The target was a DUF3791 domain-containing protein from Bacteroidales.

Target sequence: MSVQRKPDMQHLPPDIDRILLGGRIGIIANAIAGKLDIDSVRALELFYESETCKHLHDKTTGLYLFGDLYIAEEFLQELQKRQ

Starting nanobody (both chains numbered sequentially): QVQLQESGGGLVQAGGSLRLSCKASGIDFSRFSFTWYRQAPGKERELVALILKSGITFTVDSVKGRFTISRDNVQNTVYLEMNNLKPEDTAVYYCNAGRNSLGLDYWGQGTQVTVSS

Computed backbone of the complex, before any changes:
């Protein structure tokens, strides 16, 4: 079992909004998995690689204010656009 | 007795091309999504490209425009065409077949790709 160092913010308490966002990403990935008929780990990996995920973490986009299913749909549209 | 067999790896000069194949048997091929992963020495395995049963694809940004995933549902084979190869593409490449919710998740044994500068 390896010890992993936290990001550069490890000397600050976790932001509750960031913790809650992590839980939302799990829900978003499960919605994607169902829509694409892939397991949730693979859906999570895809979502983390997406522009939608970057925009979700960028508060200036306002995407985090939308519901999890809406964000999952944004990812699905990004996937279609990448074709 | 599900079997995924990768082939097509080898040693290639930077700028060169390879096509990897993943032949699947023992599954209903058309109902699975397929993913190519790679793992370089000392690094975690990473997703490279995925193709859904619908034919929709996803390719990670680091290889976008250079790698193309495709599938042939008649030959039960998934391909990864790799162009303009770079030394950082050196890794063992693994084929994965997956299907939603029931944890159907099958792996090949991998094929080595080595890109020399």
């Amino acid at each position: 079992m390896s010890v992993q160092r936290k990001p550069d913010m490890q000397h600050l308490p976790p932001d509750i909004d960031r913790i809650l966002l992590g839980g939302r990403i799990g829900i978003i990935a499960n919605a994607i998995a169902g829509k694409l008929d892939i397991d949730s780990v693979r859906a999570l990996e895809l979502f983390y690689e997406s522009e939608t995920c970057k925009h979700l973490h960028d508060k200036t986009t306002g995407l985090y204010l939308f519901g999890d299913l809406y964000i999952a749909e944004e990812f699905l549209q990004e996937l279609q656009k990448r074709q | 007795q599900v079997q995924l067999q990768e082939s097509g790896g080898g040693l290639v000069q930077a700028g060169g091309s390879l096509r990897l194949s993943c032949k699947a048997s023992g599954i209903d091929f058309s109902r699975f999504s397929f993913t190519w992963y790679r793992q370089a020495p000392g690094k975690e395995r990473e997703l490279v490209a995925l193709i859904l049963k619908s034919g929709i694809t996803f390719t990670v940004d680091s290889v976008k425009g250079r790698f193309t995933i495709s599938r042939d549902n008649v030959q039960n084979t998934v391909y990864l065409e790799m162009n303009n190869l770079k030394p950082e593409d050196t890794a063992v490449y693994y084929c994965n077949a997956g299907r939603n919710s029931l944890g159907l998740d099958y792996w090949g044994q991998g094929t080595q790709v080595t890109v020399s500068s």

All structures and effects on binding described here are a prediction model's estimates, and none was measured.

The first design carried F58R in the binder's CDR2, and predicted affinity fell sharply. F58 had rested against L46, E49, L79 and R82 of the target, whereas the mutant could not be placed reliably. Arginine probably suited this site poorly because it put a positive charge beside two leucines and another arginine.

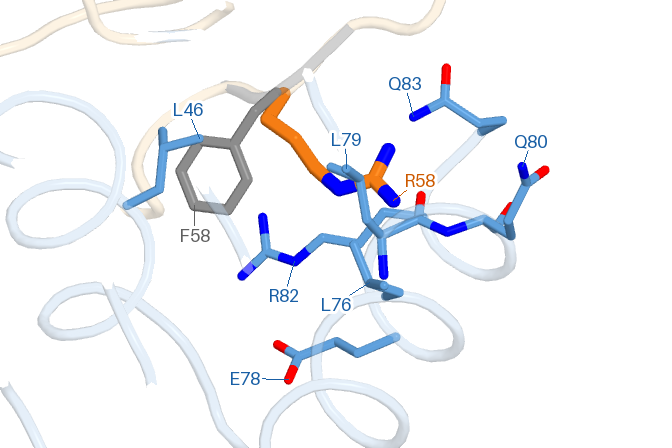
F58R laid onto the earlier pose near target L46, L79 and R82, with the old side chain gray, the new one orange and target residues blue. Dashes in these pictures mark polar contacts in a single prediction; some don't hold up in repeat predictions, and the text doesn't count them.

L50R in CDR2, combined with N100A in CDR3, was strongly disfavored by the calculation. L50 had lain against target R42 and L46, and N100 against target D37 and I38. No dependable complex emerged for the pair. Repulsion between the new arginine and R42 was plausible, but the two mutations could not be judged separately.

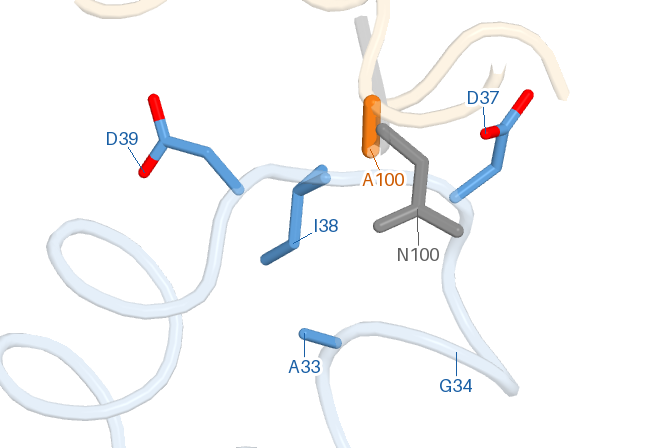
N100A laid onto the earlier pose near target D37, I38 and D39.

S33A in CDR1 was predicted to be tolerated, with no gain, and was not kept. The serine only grazed target D37 and I38, and alanine grazed I38, so the hydroxyl apparently contributed little.

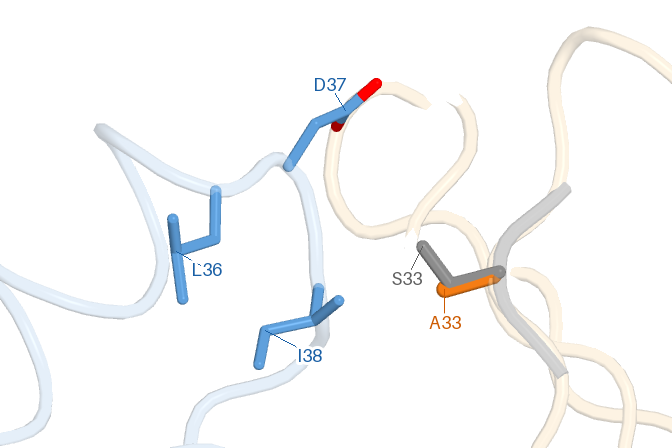
S33A with target L36, D37 and I38.

With N100P, predicted binding was weaker. Proline retained the contacts with target D37 and I38 and added D39. Elsewhere, however, binder T59 lost its backbone hydrogen bond to target R82, and binder Y37 lost its packing against target E45. The rigid proline may have shifted how the nanobody sat.

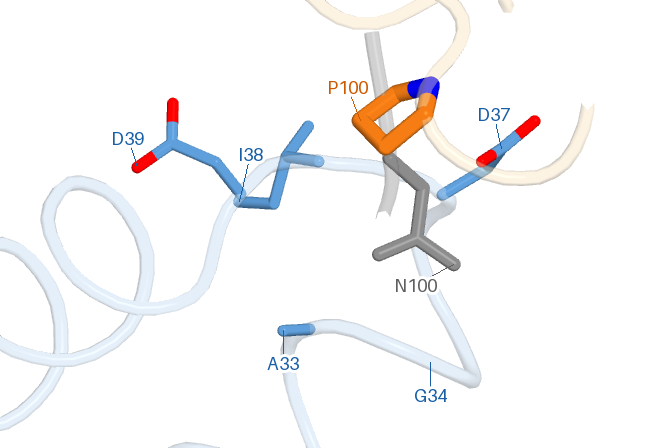
N100P with target D37, I38 and D39.

Together, T57I in CDR2 and N100R were expected to enhance affinity, and this became the best design so far. Position 57 kept its backbone hydrogen bond to target Q83. R100 did much more than the asparagine: it hydrogen-bonded to target N30 and S40, lay along A33, D37 and I38, and formed backbone hydrogen bonds with D37. These contacts pointed to the long, polar arginine as the source of the gain, although this design did not isolate it.

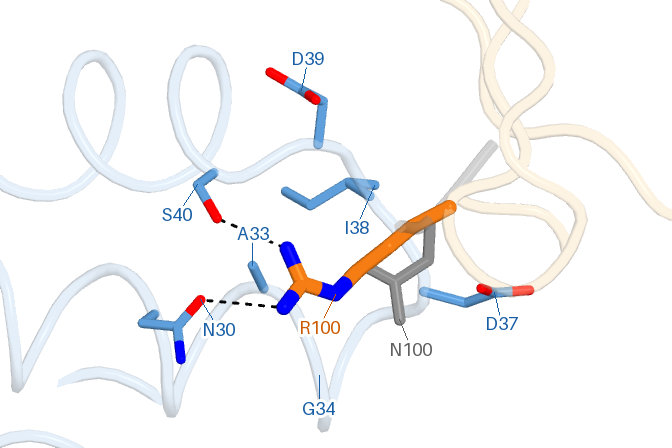
N100R with target N30, A33, D37, I38 and S40.

I56T in CDR2 left predicted affinity essentially unchanged and was not adopted. Threonine touched target L79 and Q83 just as isoleucine had, suggesting that a smaller branched side chain was sufficient.

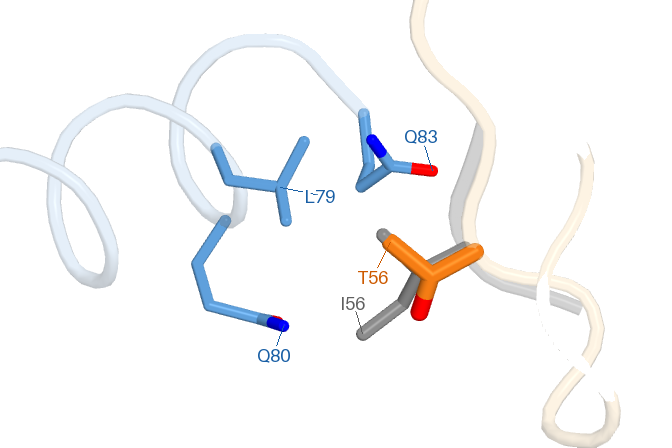
I56T with target L79, Q80 and Q83.

Predicted affinity rose with N96T in CDR3, which was carried forward. The asparagine had hydrogen-bonded to target R42, while threonine made no consistent contact in this model. Binder K53 gained packing against target D37, and binder R100 against G34, but binder R100 and S101 each lost a backbone hydrogen bond to D37. This mixed exchange did not clearly explain the gain.

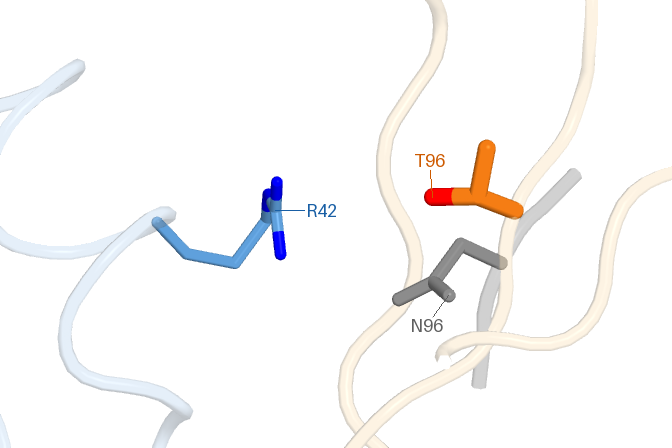
N96T with target R42.

The CDR3 pair R99K and R100N was predicted to be severely damaging. R99 had only skirted target D37, I38 and D39, whereas R100 had hydrogen-bonded to N30 and the D37 backbone and covered A33, G34 and I38. The model found no reliable binding arrangement for the mutant. Losing R100 probably mattered, but the starting design had docked with N100, so K99 or the changed surroundings may also have contributed.

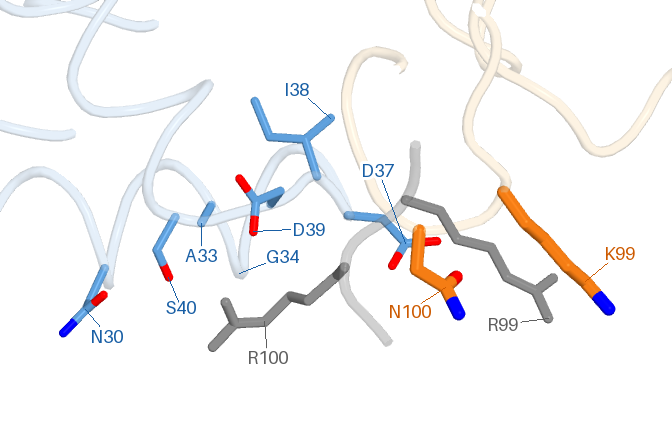
R100N and R99K with target N30, A33, G34, D37, I38 and D39.

R100Q alone was expected to reduce affinity. Glutamine preserved backbone hydrogen bonding with target D37 and contacted I38 and D39, but it gave up the hydrogen bond to N30 and the packing against A33 and G34. New hydrogen bonds from binder T35 and T96 to target R42 accompanied the loss of one from binder Y37. The shorter, neutral side chain apparently could not replace arginine's reach to the helix bearing N30.

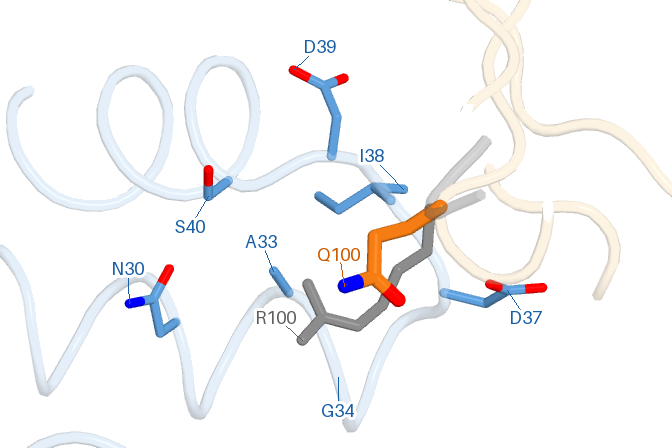
R100Q with target N30, A33, G34, D37 and I38.

I56T was tried again, now with T96 present, and was once more neutral in the calculation. Both side chains contacted target L79 and Q83, and isoleucine was retained.

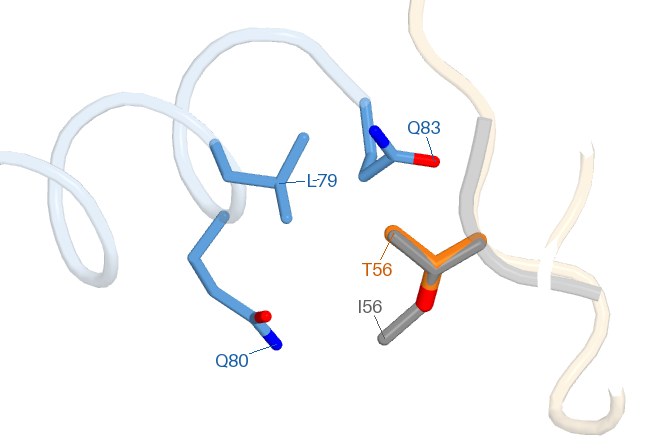
I56T in the T96 background, with target L79, Q80 and Q83.

Placing tyrosine at the same position, I56Y, weakened predicted binding. The ring met target Q80 and Q83 but no longer L79. It may have been too bulky to sit where isoleucine and threonine did.

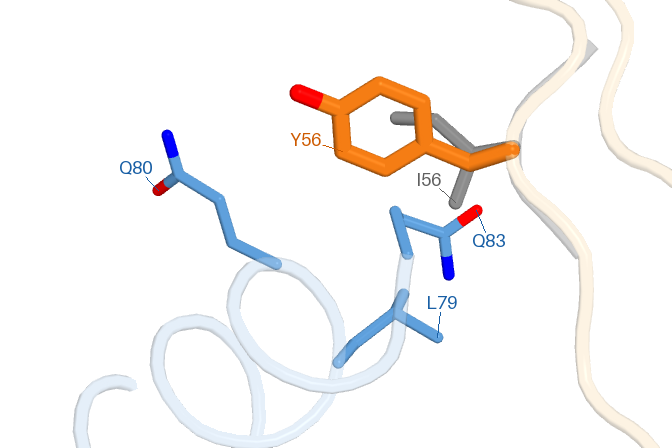
I56Y with target L79, Q80 and Q83.

The calculation disfavored the combination of L52F in CDR2 and R100P. Phenylalanine extended the leucine's contact with target L36 to I38 and L79. Proline touched target D37, I38 and D39 but lacked the arginine's hydrogen bonds and its packing against A33 and G34. Given the earlier single mutations at position 100, proline was the likelier cause, and the effect of L52F alone remained unknown.

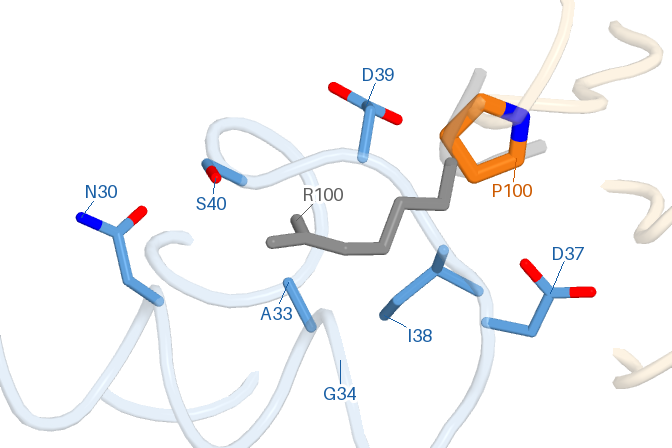
R100P with target N30, A33, G34, D37 and I38.

I57Q made no appreciable difference to predicted affinity and was set aside. The hydrogen bond to target Q83 persisted, as expected for a contact made by the binder's backbone rather than its side chain.

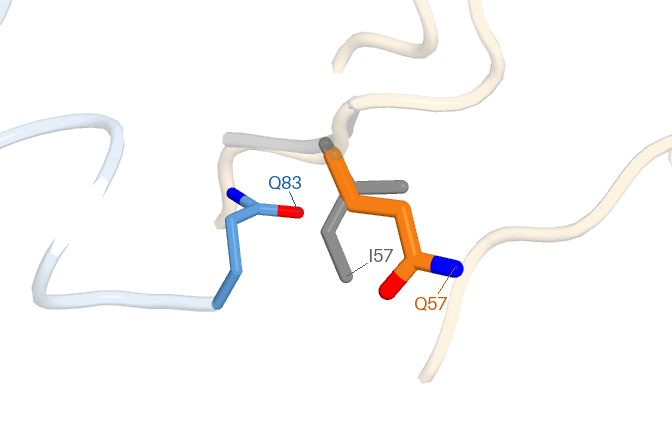
I57Q with target Q83.

L50Q caused a large fall in predicted affinity. Glutamine gained a hydrogen bond and packing with target R42 but abandoned the leucine's contact with L46. In the framework, binder Y37 also lost its hydrogen bonds to target R42 and E45 and its packing against E45. A polar group here seemed to disrupt both a hydrophobic contact and the neighboring network, at a cost that the new bond did not repay.

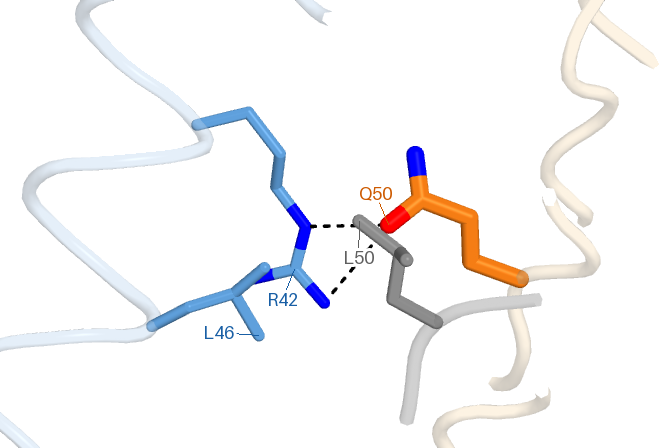
L50Q with target R42 and L46.

I56N with I57L was predicted to be tolerated but offered no advantage, so neither was kept. L57 maintained the backbone bond to target Q83, while N56 touched Q83 but not L79. Loss of the L79 contact was therefore unlikely to be the whole explanation for the tyrosine result.

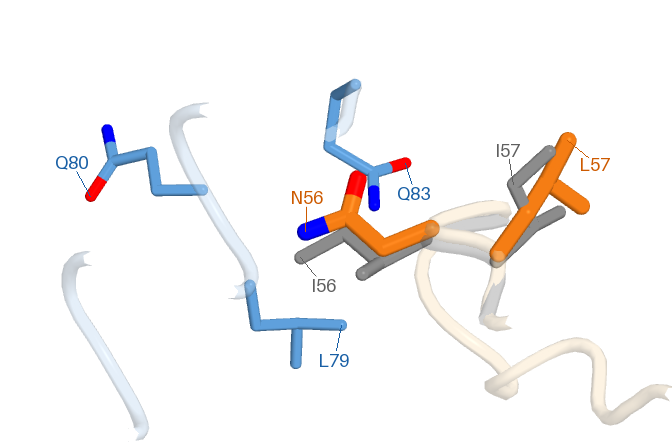
I56N and I57L with target L79, Q80 and Q83.

R99S was favored by the calculation and became the best design so far. The arginine had made only glancing contact with target D37, I38 and D39, whereas serine hydrogen-bonded to D37. Binder R100 regained a backbone bond to D37 while losing contact with G34, and binder T35 and T96 replaced Y37 as hydrogen-bond partners of target R42. A short hydroxyl side chain appeared to fit this acidic loop better than a long, loosely placed positive charge.

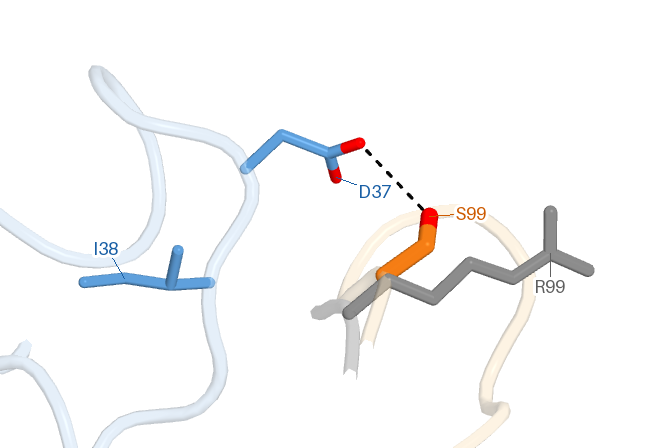
R99S with target D37 and I38.

Predicted binding was about the same with G55L in CDR2, and glycine was retained. Either residue only brushed target Q83, so the added hydrophobic bulk apparently found no surface to cover.

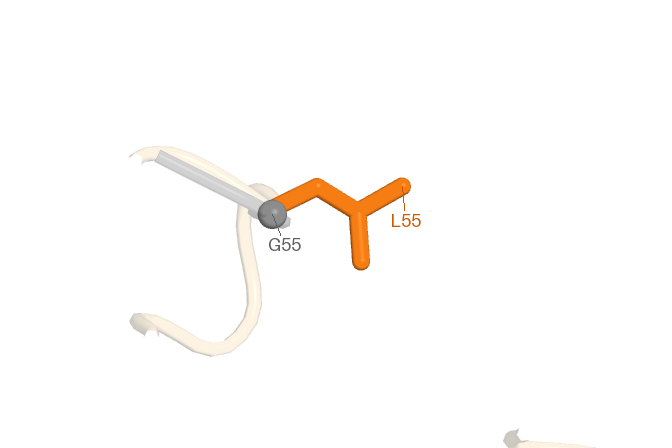
G55L, with no target residue near enough to be drawn.

F58L lowered predicted affinity. Phenylalanine had spanned target L46, E49, F75, L79 and R82, while leucine reached only L46 and L79. Binder T59 and D61 also lost their backbone hydrogen bond and salt bridge, respectively, to target R82, and binder L50 lost contact with L46. Hydrophobicity alone was evidently insufficient, and the broad ring probably helped seat its neighbors.

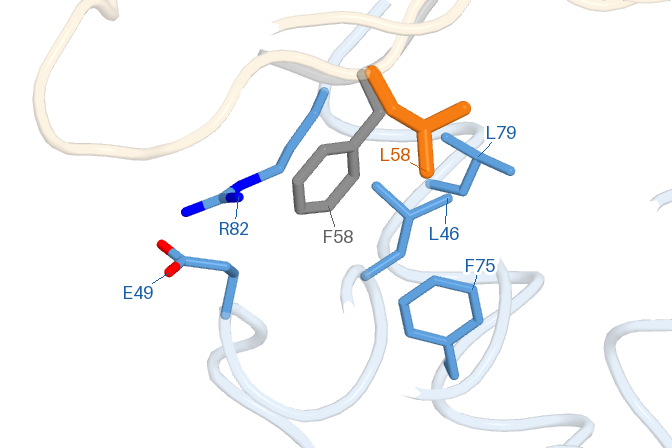
F58L with target L46, E49, F75, L79 and R82.

The best design overall carried T57I, N96T, R99S and N100R. It had a confidently modelled interface and was predicted to bind much more strongly than the starting nanobody.

Final sequence: QVQLQESGGGLVQAGGSLRLSCKASGIDFSRFSFTWYRQAPGKERELVALILKSGIIFTVDSVKGRFTISRDNVQNTVYLEMNNLKPEDTAVYYCTAGSRSLGLDYWGQGTQVTVSS

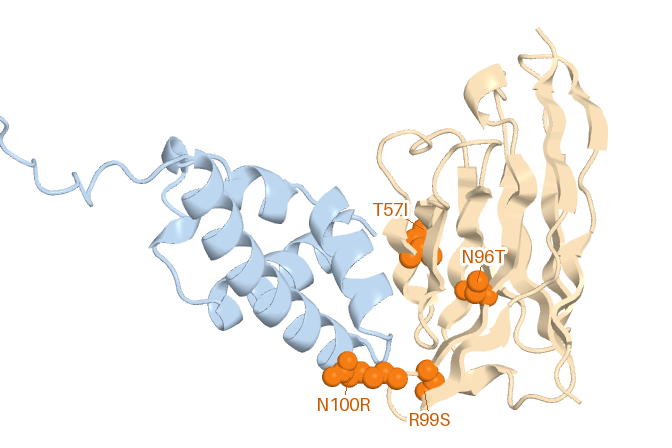
The final complex, with the target pale blue, the binder pale orange and the side chains that differ from the start shown as orange spheres.

The predictions favored a binder with a hydrophobic center and well-placed polar contacts beside it. The center needed phenylalanine at binder position 58, covering target L46, F75 and L79, and leucine at 50, against target L46 and R42. In CDR3, the preferred residues were arginine at 100, reaching target N30 and S40 while its backbone paired with D37, and a small serine at 99, hydrogen-bonding to D37. Threonine was favored at 96 and, in the final model, joined binder T35 and D105 in engaging target R42. Binder Y37 and K53, which bonded to target E45 and D37 respectively, were never varied.

Binder positions 33, 55 and 57 tolerated the mutations tried, and 56 accepted modestly sized side chains. The calculations argued against charged or polar residues at 50, arginine or the smaller leucine at 58, tyrosine at 56, and proline or a shorter side chain in place of R100.